# Shaping a nanobody against a Nocardioides ABM domain protein

Our target is an ABM domain-containing protein from Nocardioides. The site we are looking at combines helices, strands and neighbouring loops.

Here is the target: MSRVVVRYRVRPECAEENLRLVRAVFAELAEIRPDGFAYQSAVLDDGVTFVHQVDGDSTVLRELPAFQRFAWTVGERCEDPPVQSAAHVVGAYDGRTS

And here is our starting nanobody: QVQLQESGGGLVQAGGSLRLSCAASGSIALINTLGWYRQAPGKQREFVAISKGGSIKYAGSVKGRFTISRDNAKNTVYLQMNSLEPEDTAVYYCNVELFGVEYWGQGTQVTVSA

Backbone model:
């Protein structure tokens, strides 16, 4: 199955702001609880590299004010050109939720 | 709310040139997938030019005549259209994808007279 993976690194002085903006997106998603859609964000151990994975019908994000604030400003915080890729799932296992 | 606004369309004689602009109200630096589409009266919207991950593709009918480019400092995507033909008459739309979400402009009319 296909999904979108986005990886970028923010300037260190922007890391706290980027985290706040991402967390606001997930707070809105927790209230709306949209179906057919999965989304996660992680920051790597360096504290500045973010990896987002989006799977399913992500059109709900377009209407979220927090997503607009995060996504359309994140480029201003990045050190390097970010990378967005389509990805195809080659396997999955989650033993923690069964 | 993020918006994409096309401009630069108009009436031009065959053989002429136009440069379309698509101004975004937010940063396009994260955007790796962007493009131009067009729709002529009574026809379905068709792709014209797509930049995806640095790889550029053009529709066969415009190859060699049209060039897609971008200026991240101005948050603007461009379409340079040369050697225009009456068959290029259409409403032209820009499109970007951000975190898997598509955004479309409202379009700009290009009319090429014989």
């Amino acid at each position: 199955m296909s999904r979108v993976v986005v990886r970028y690194r923010v300037r260190p002085e922007c890391a706290e702001e980027n985290l706040r903006l991402v967390r606001a997106v997930f707070a809105e998603l927790a209230e709306i609880r949209p179906d057919g859609f999965a989304y996660q964000s992680a920051v790597l151990d360096d504290g500045v590299t973010f990896v987002h994975q989006v799977d399913g019908d992500s059109t709900v994000l377009r209407e979220l004010p927090a997503f607009q604030r995060f996504a359309w400003t994140v480029g201003e915080r990045c050190e390097d050109p970010p990378v967005q890729s389509a990805a195809h799932v080659v396997g999955a296992y989650d033993g923690r939720t069964s | 709310q993020v918006q994409l606004q096309e401009s630069g369309g108009g009436l031009v004689q065959a053989g002429g040139s136009l440069r379309l602009s698509c101004a975004a109200s937010g940063s396009i630096a994260l955007i790796n997938t962007l493009g131009w589409y067009r729709q002529a009266p009574g026809k379905q919207r068709e792709f014209v030019a797509i930049s995806k991950g640095g790889s550029i593709k053009y529709a066969g009918s415009v190859k060699g005549r049209f060039t897609i480019s971008r200026d991240n400092a101005k948050n603007t995507v461009y379409l340079q259209m040369n050697s225009l033909e009456p068959e290029d008459t259409a409403v032209y739309y820009c499109n970007v994808e951000l975190f898997g979400v598509e955004y479309w402009g409202q379009g700009t009319q290009v009319t090429v007279s014989a």

On the target, the helices supply R62, F67, Q68, F70, A71 and W72, the strands V6, H52 and Q84, and the loops S58, P81 and P82. Numbering runs sequentially along each chain, with no antibody scheme. Every structure and binding change here is computed, not measured.

Each mutant is made from the best nanobody so far, which we call the baseline, and compared with it.

## 1. G26Y+N32L+G100L+Y103I

G26Y+N32L+G100L+Y103I against the starting baseline: the predicted advantage goes to the baseline. Originally, N32 and G100 hydrogen-bond to the target's P82 and S58, while Y103 rests against its R62 and W72. The mutant cannot be placed reliably, so we cannot tell which change matters.

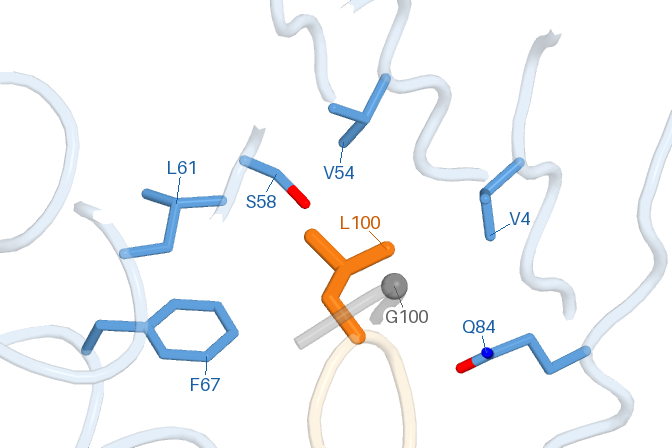
G100L near target V4, S58 and F67, with the old side chain gray, the new one orange and target residues blue. Each close-up shows one of several predicted models, with close polar atoms joined by dashes; the discussion ignores those that don't recur across predictions.

## 2. V101L+Y103W

With V101L+Y103W, predicted binding rises. Position 101 keeps the target's R62 and F67, trading S58 and L61 for T59. W103 holds the tyrosine's partners, target R62 and W72, and also reaches F67 and Q68. The broader ring plausibly covers this helical surface better, though either change could contribute. We carry both forward.

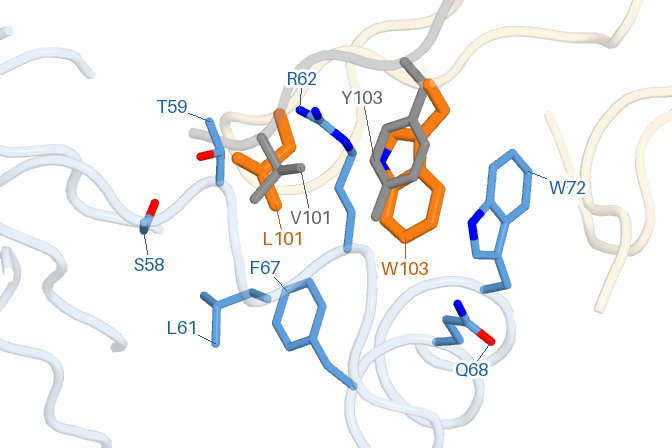
V101L+Y103W with target T59, R62, F67, Q68 and W72.

## 3. L98G

For L98G, modelled affinity falls sharply. In the baseline, this CDR3 leucine lies against the target's A71 and W72; with glycine, no dependable binding arrangement emerges. We have probably both removed useful hydrophobic packing and loosened the loop.

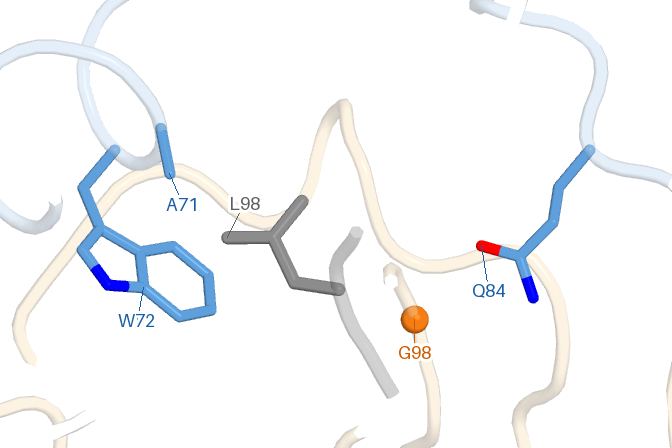
L98G beside target A71, W72 and Q84.

## 4. F99W

F99W against the baseline is roughly a tie in predicted binding. Either ring sits among the target's V6, H52, F67 and F70. Tryptophan exchanges target Y8 for A71, while the nanobody's L101 loses target F67. The pocket seems to accept a larger aromatic without rewarding it, so we keep F99.

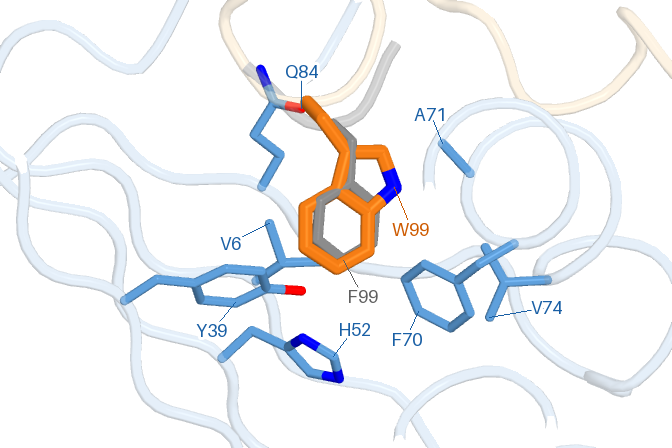
F99W among target V6, H52, F70 and A71.

## 5. E97D+E102D

Given E97D+E102D, computed binding improves. Both CDR3 side chains shorten by a carbon and keep their charge. Position 97 still hydrogen-bonds to target Q84, and the backbone at 102 to target R62, so the contacts don't explain the gain. Both aspartates join the baseline.

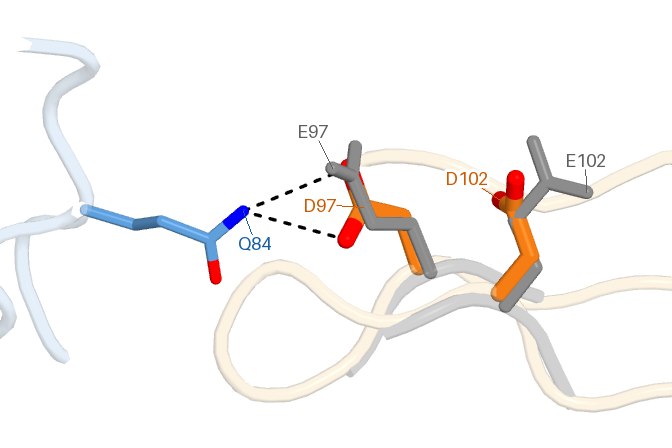
E97D+E102D with target Q84.

## 6. A29L+W103Y

For A29L+W103Y, expected affinity falls far below the baseline. Position 29, in CDR1, makes no lasting contact either way. At 103, tyrosine keeps target R62 but gives up F67, Q68 and W72. That lost packing is the likelier cause, although this pair cannot establish it.

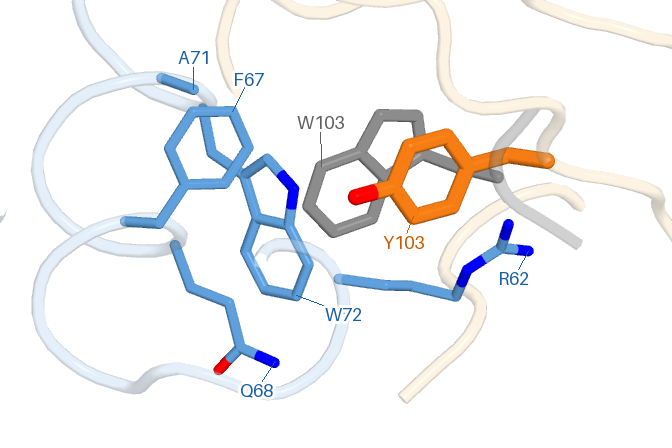
W103Y facing target R62, F67, Q68 and W72.

## 7. L101V+W103Y

Set L101V+W103Y against the baseline, and the prediction favors the baseline. V101 touches target L61 instead of T59. Y103 gains a hydrogen bond to the backbone of target R62, but misses F67 and Q68. Returning to these smaller starting residues apparently costs more than that bond repays.

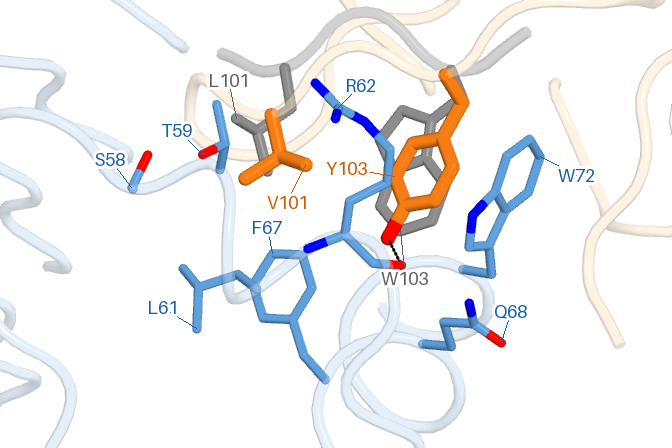
L101V+W103Y with target T59, L61, R62, F67 and Q68.

## 8. S27A+L30F+G100F+L101R

With S27A+L30F+G100F+L101R, predicted binding drops steeply. In the baseline, S27 meets target E76, L30 lies along the target loop around P81, G100 bonds to target Q84, and L101 covers target R62 and F67. The mutant's placement is uncertain. Crowding, or a positive charge beside target R62, could be responsible.

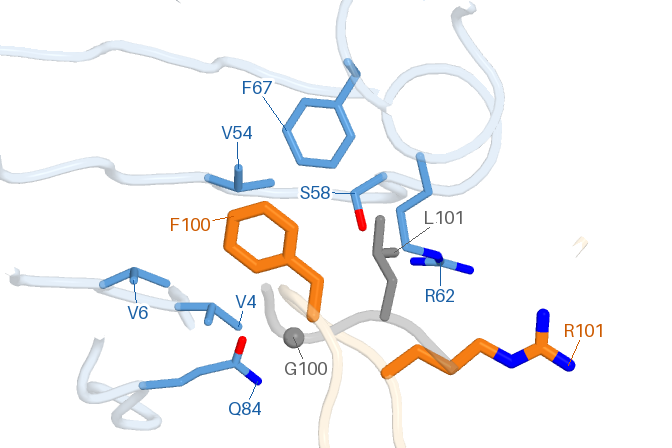
G100F+L101R near target V6, R62, F67 and Q84.

## 9. L98I+D102E

For L98I+D102E, modelled affinity falls. Position 98 still meets target A71 and W72, and 102 keeps its backbone bond to target R62, although the nanobody's I31 leaves target W72. Isoleucine's branching may fit less well, but we are also undoing part of an earlier gain, so the cause stays open.

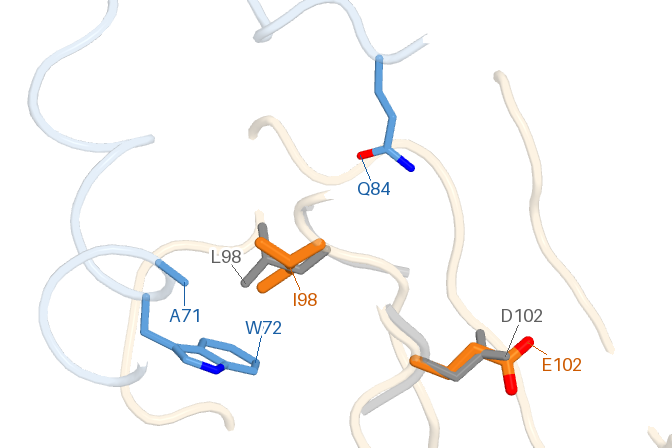
L98I+D102E with target A71, W72 and Q84.

## 10. W103Y

W103Y alone against the baseline: a large predicted advantage to the baseline. Tyrosine retains target R62 and W72 and adds a hydrogen bond to the R62 backbone, but loses F67 and Q68. The nanobody's Q3 also loses its packing, and G100 its bond to target Q84.

Now the change is isolated, and we can infer that tryptophan's wider surface matters. The penalty is milder alongside L101V, so its size seems to depend on the neighbours.

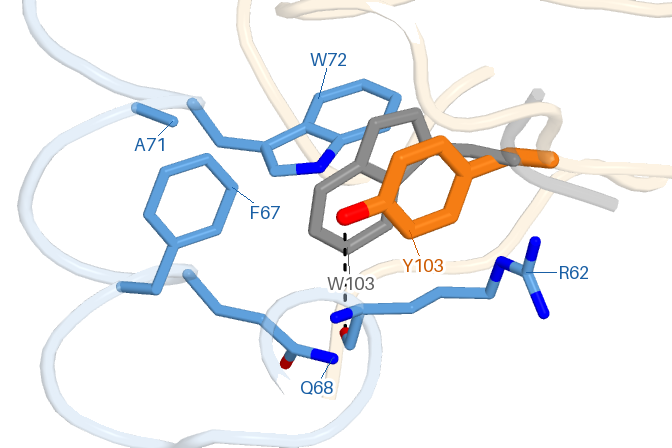
W103Y beside target R62, F67, Q68 and W72.

## 11. S27Y+F99L

Given S27Y+F99L, computed binding drops a long way. Y27 keeps target E76, adding G75 and a backbone bond with W72. L99 keeps target V6 and F67 but loses Y8, H52 and F70. An underfilled aromatic pocket is a reasonable reading, though Y27 may share the blame.

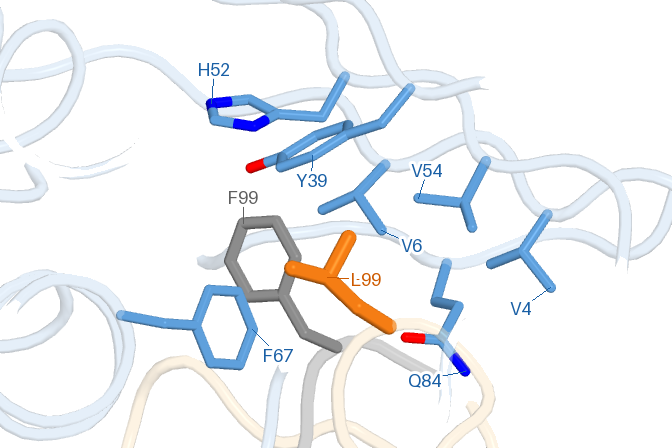
F99L among target V6, H52, F67 and Q84.

## 12. L30A+V96T

For L30A+V96T, expected affinity declines. L30 spans the target's G75, C78, D80, P81 and P82, whereas alanine reaches only P81. T96 still touches target W72, but brings a hydroxyl where valine offers a methyl. Either reduced packing or added polarity could hurt.

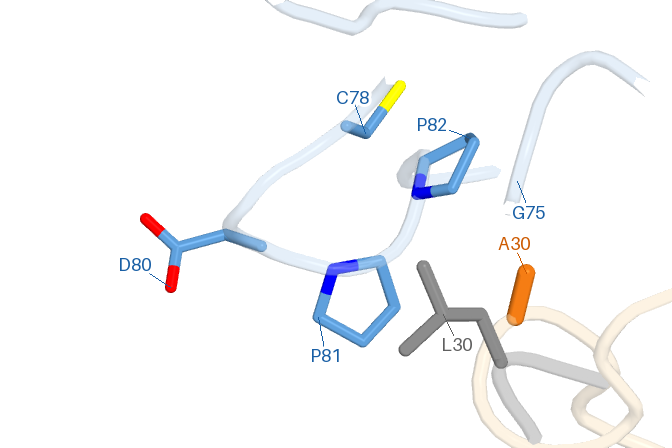
L30A with target G75, C78, D80, P81 and P82.

## 13. I28L+A29L+L30G+I56T

I28L+A29L+L30G+I56T against the baseline: the predicted advantage goes to the mutant. G30 only grazes target G75 and P82, but L29 now settles on G75. The nanobody's S27 gains a backbone bond with target W72, and its N32 meets target Q84. Positions 28 and 56 make no stable contact before or after.

Perhaps glycine lets CDR1 rearrange; evidently a large side chain at 30 is dispensable in this setting. All four changes enter the baseline.

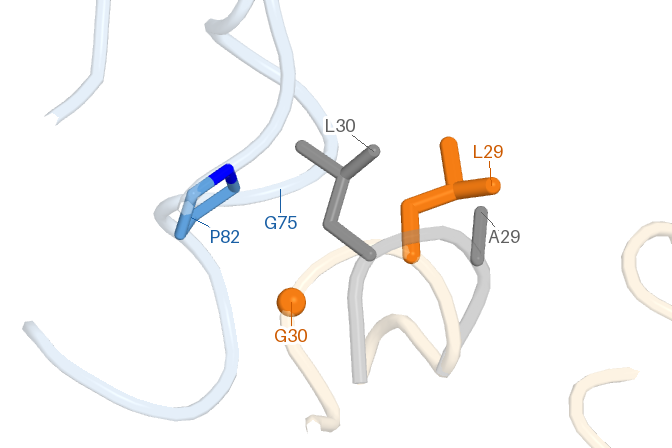
A29L+L30G near target G75 and P82, with the old binder laid onto the new pose.

## 14. G26R+L101S

With G26R+L101S, predicted binding weakens. R26 leans on target W72, which glycine only brushes, but the nanobody's Q3, L4 and S27 lose their contacts there. Serine at 101 scarcely reaches the patch around target L61, R62 and F67 that leucine covers. It may be too small and polar, though we cannot separate the changes.

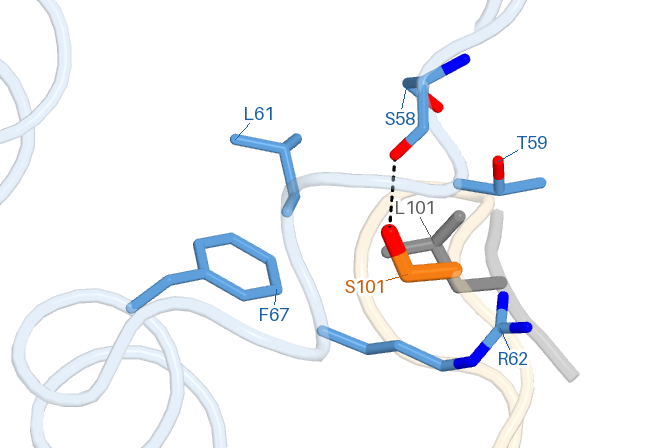
L101S facing target S58, T59, L61, R62 and F67.

## 15. L29M+G30Y+I31L+F99M

For L29M+G30Y+I31L+F99M, modelled affinity falls heavily. Y30 finds target G75 and E76, but positions 29 and 31 let go of target G75 and W72. M99 stays in the pocket, yet loses target F67 and the backbone bond to Q84. A disturbed CDR1 and the missing ring are both plausible causes.

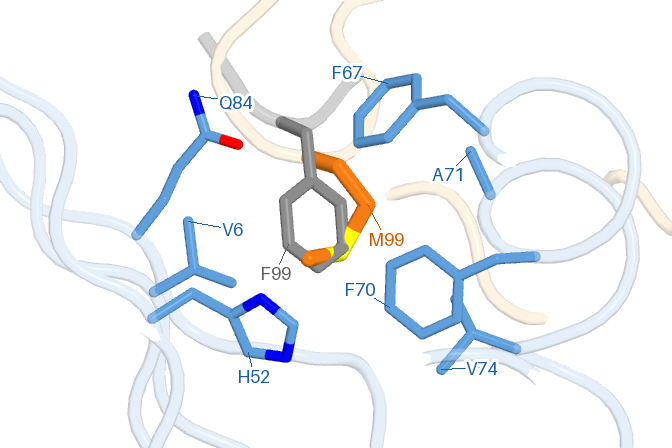
F99M among target V6, H52, F67, F70 and Q84.

## 16. G100L+D102N

Compare G100L+D102N with the baseline, and predicted binding strongly favors the baseline. L100 keeps glycine's bond to target Q84 and adds packing against V4, V6, Y39, V54 and F67. However, the nanobody's N32, D97 and F99 lose interactions with target Q84. N102 keeps its backbone bond to target R62 but gives up the negative charge. Extra packing apparently cannot offset a disturbed bonding network, the lost charge, or both.

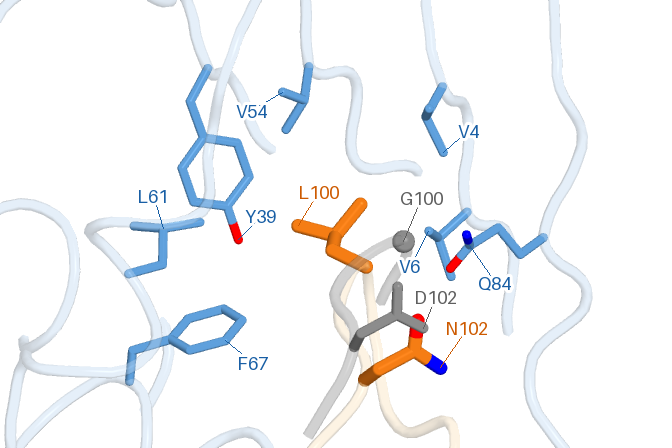
G100L+D102N with target V4, V6, Y39, V54, F67 and Q84.

## 17. T33S

Given T33S, computed binding rises. Neither residue at this CDR1 position makes sustained contact with the target, and the nanobody's I31 actually loses target W72. The contacts leave the gain unexplained, although removing a methyl might ease the loop's shape. We keep S33.

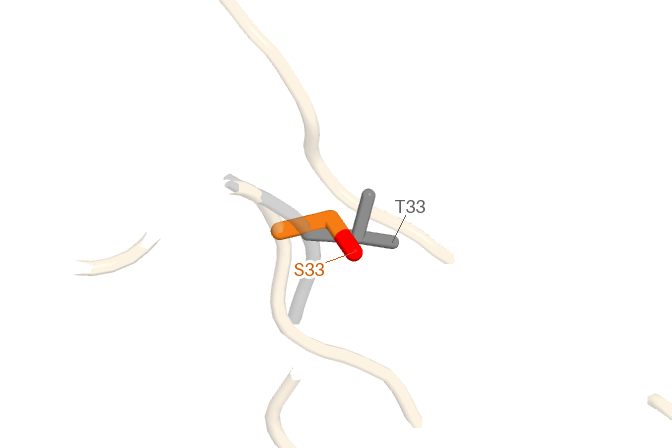
T33S, with no target residue close enough to draw.

## What this target wants

That brings us to our best design: QVQLQESGGGLVQAGGSLRLSCAASGSLLGINSLGWYRQAPGKQREFVAISKGGSTKYAGSVKGRFTISRDNAKNTVYLQMNSLEPEDTAVYYCNVDLFGLDWWGQGTQVTVSA

It carries I28L+A29L+L30G+T33S+I56T+E97D+V101L+E102D+Y103W. Its interface is modelled with confidence, and it is predicted to bind far better than the starting nanobody.

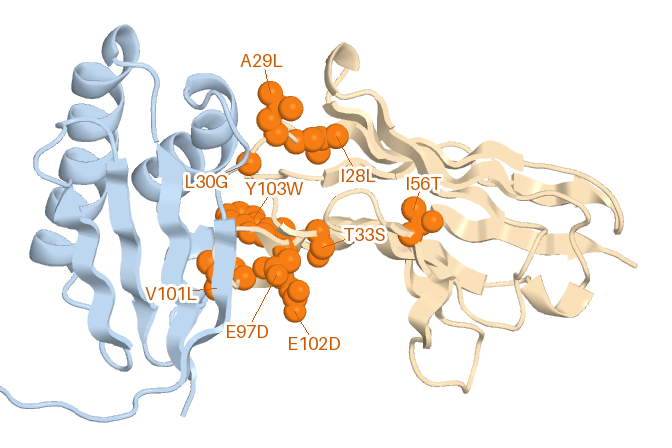
The final complex, with the target pale blue, the binder pale orange and side chains that differ from the start as orange spheres.

The predictions favor an interface carried by a hydrophobic CDR3. The clearest evidence is for leucine at 98, against target A71 and W72, and tryptophan at 103, across target R62, F67, Q68 and W72. Position 99 appears to want an aromatic ring, with phenylalanine and tryptophan about equal.

From grouped changes, and so less firmly, the predictions favor valine at 96, glycine at 100, leucine at 101 and aspartates at 97 and 102, preserving hydrogen bonds to target Q84 and R62. In CDR1 they favor serine at 33, and L29 with G30 in a loop whose S27 backbone bonds to target W72.

What they discourage is shrinking 98 or 103 and, more tentatively, removing the ring at 99, adding bulk at 100, or placing a polar or charged side chain at 101.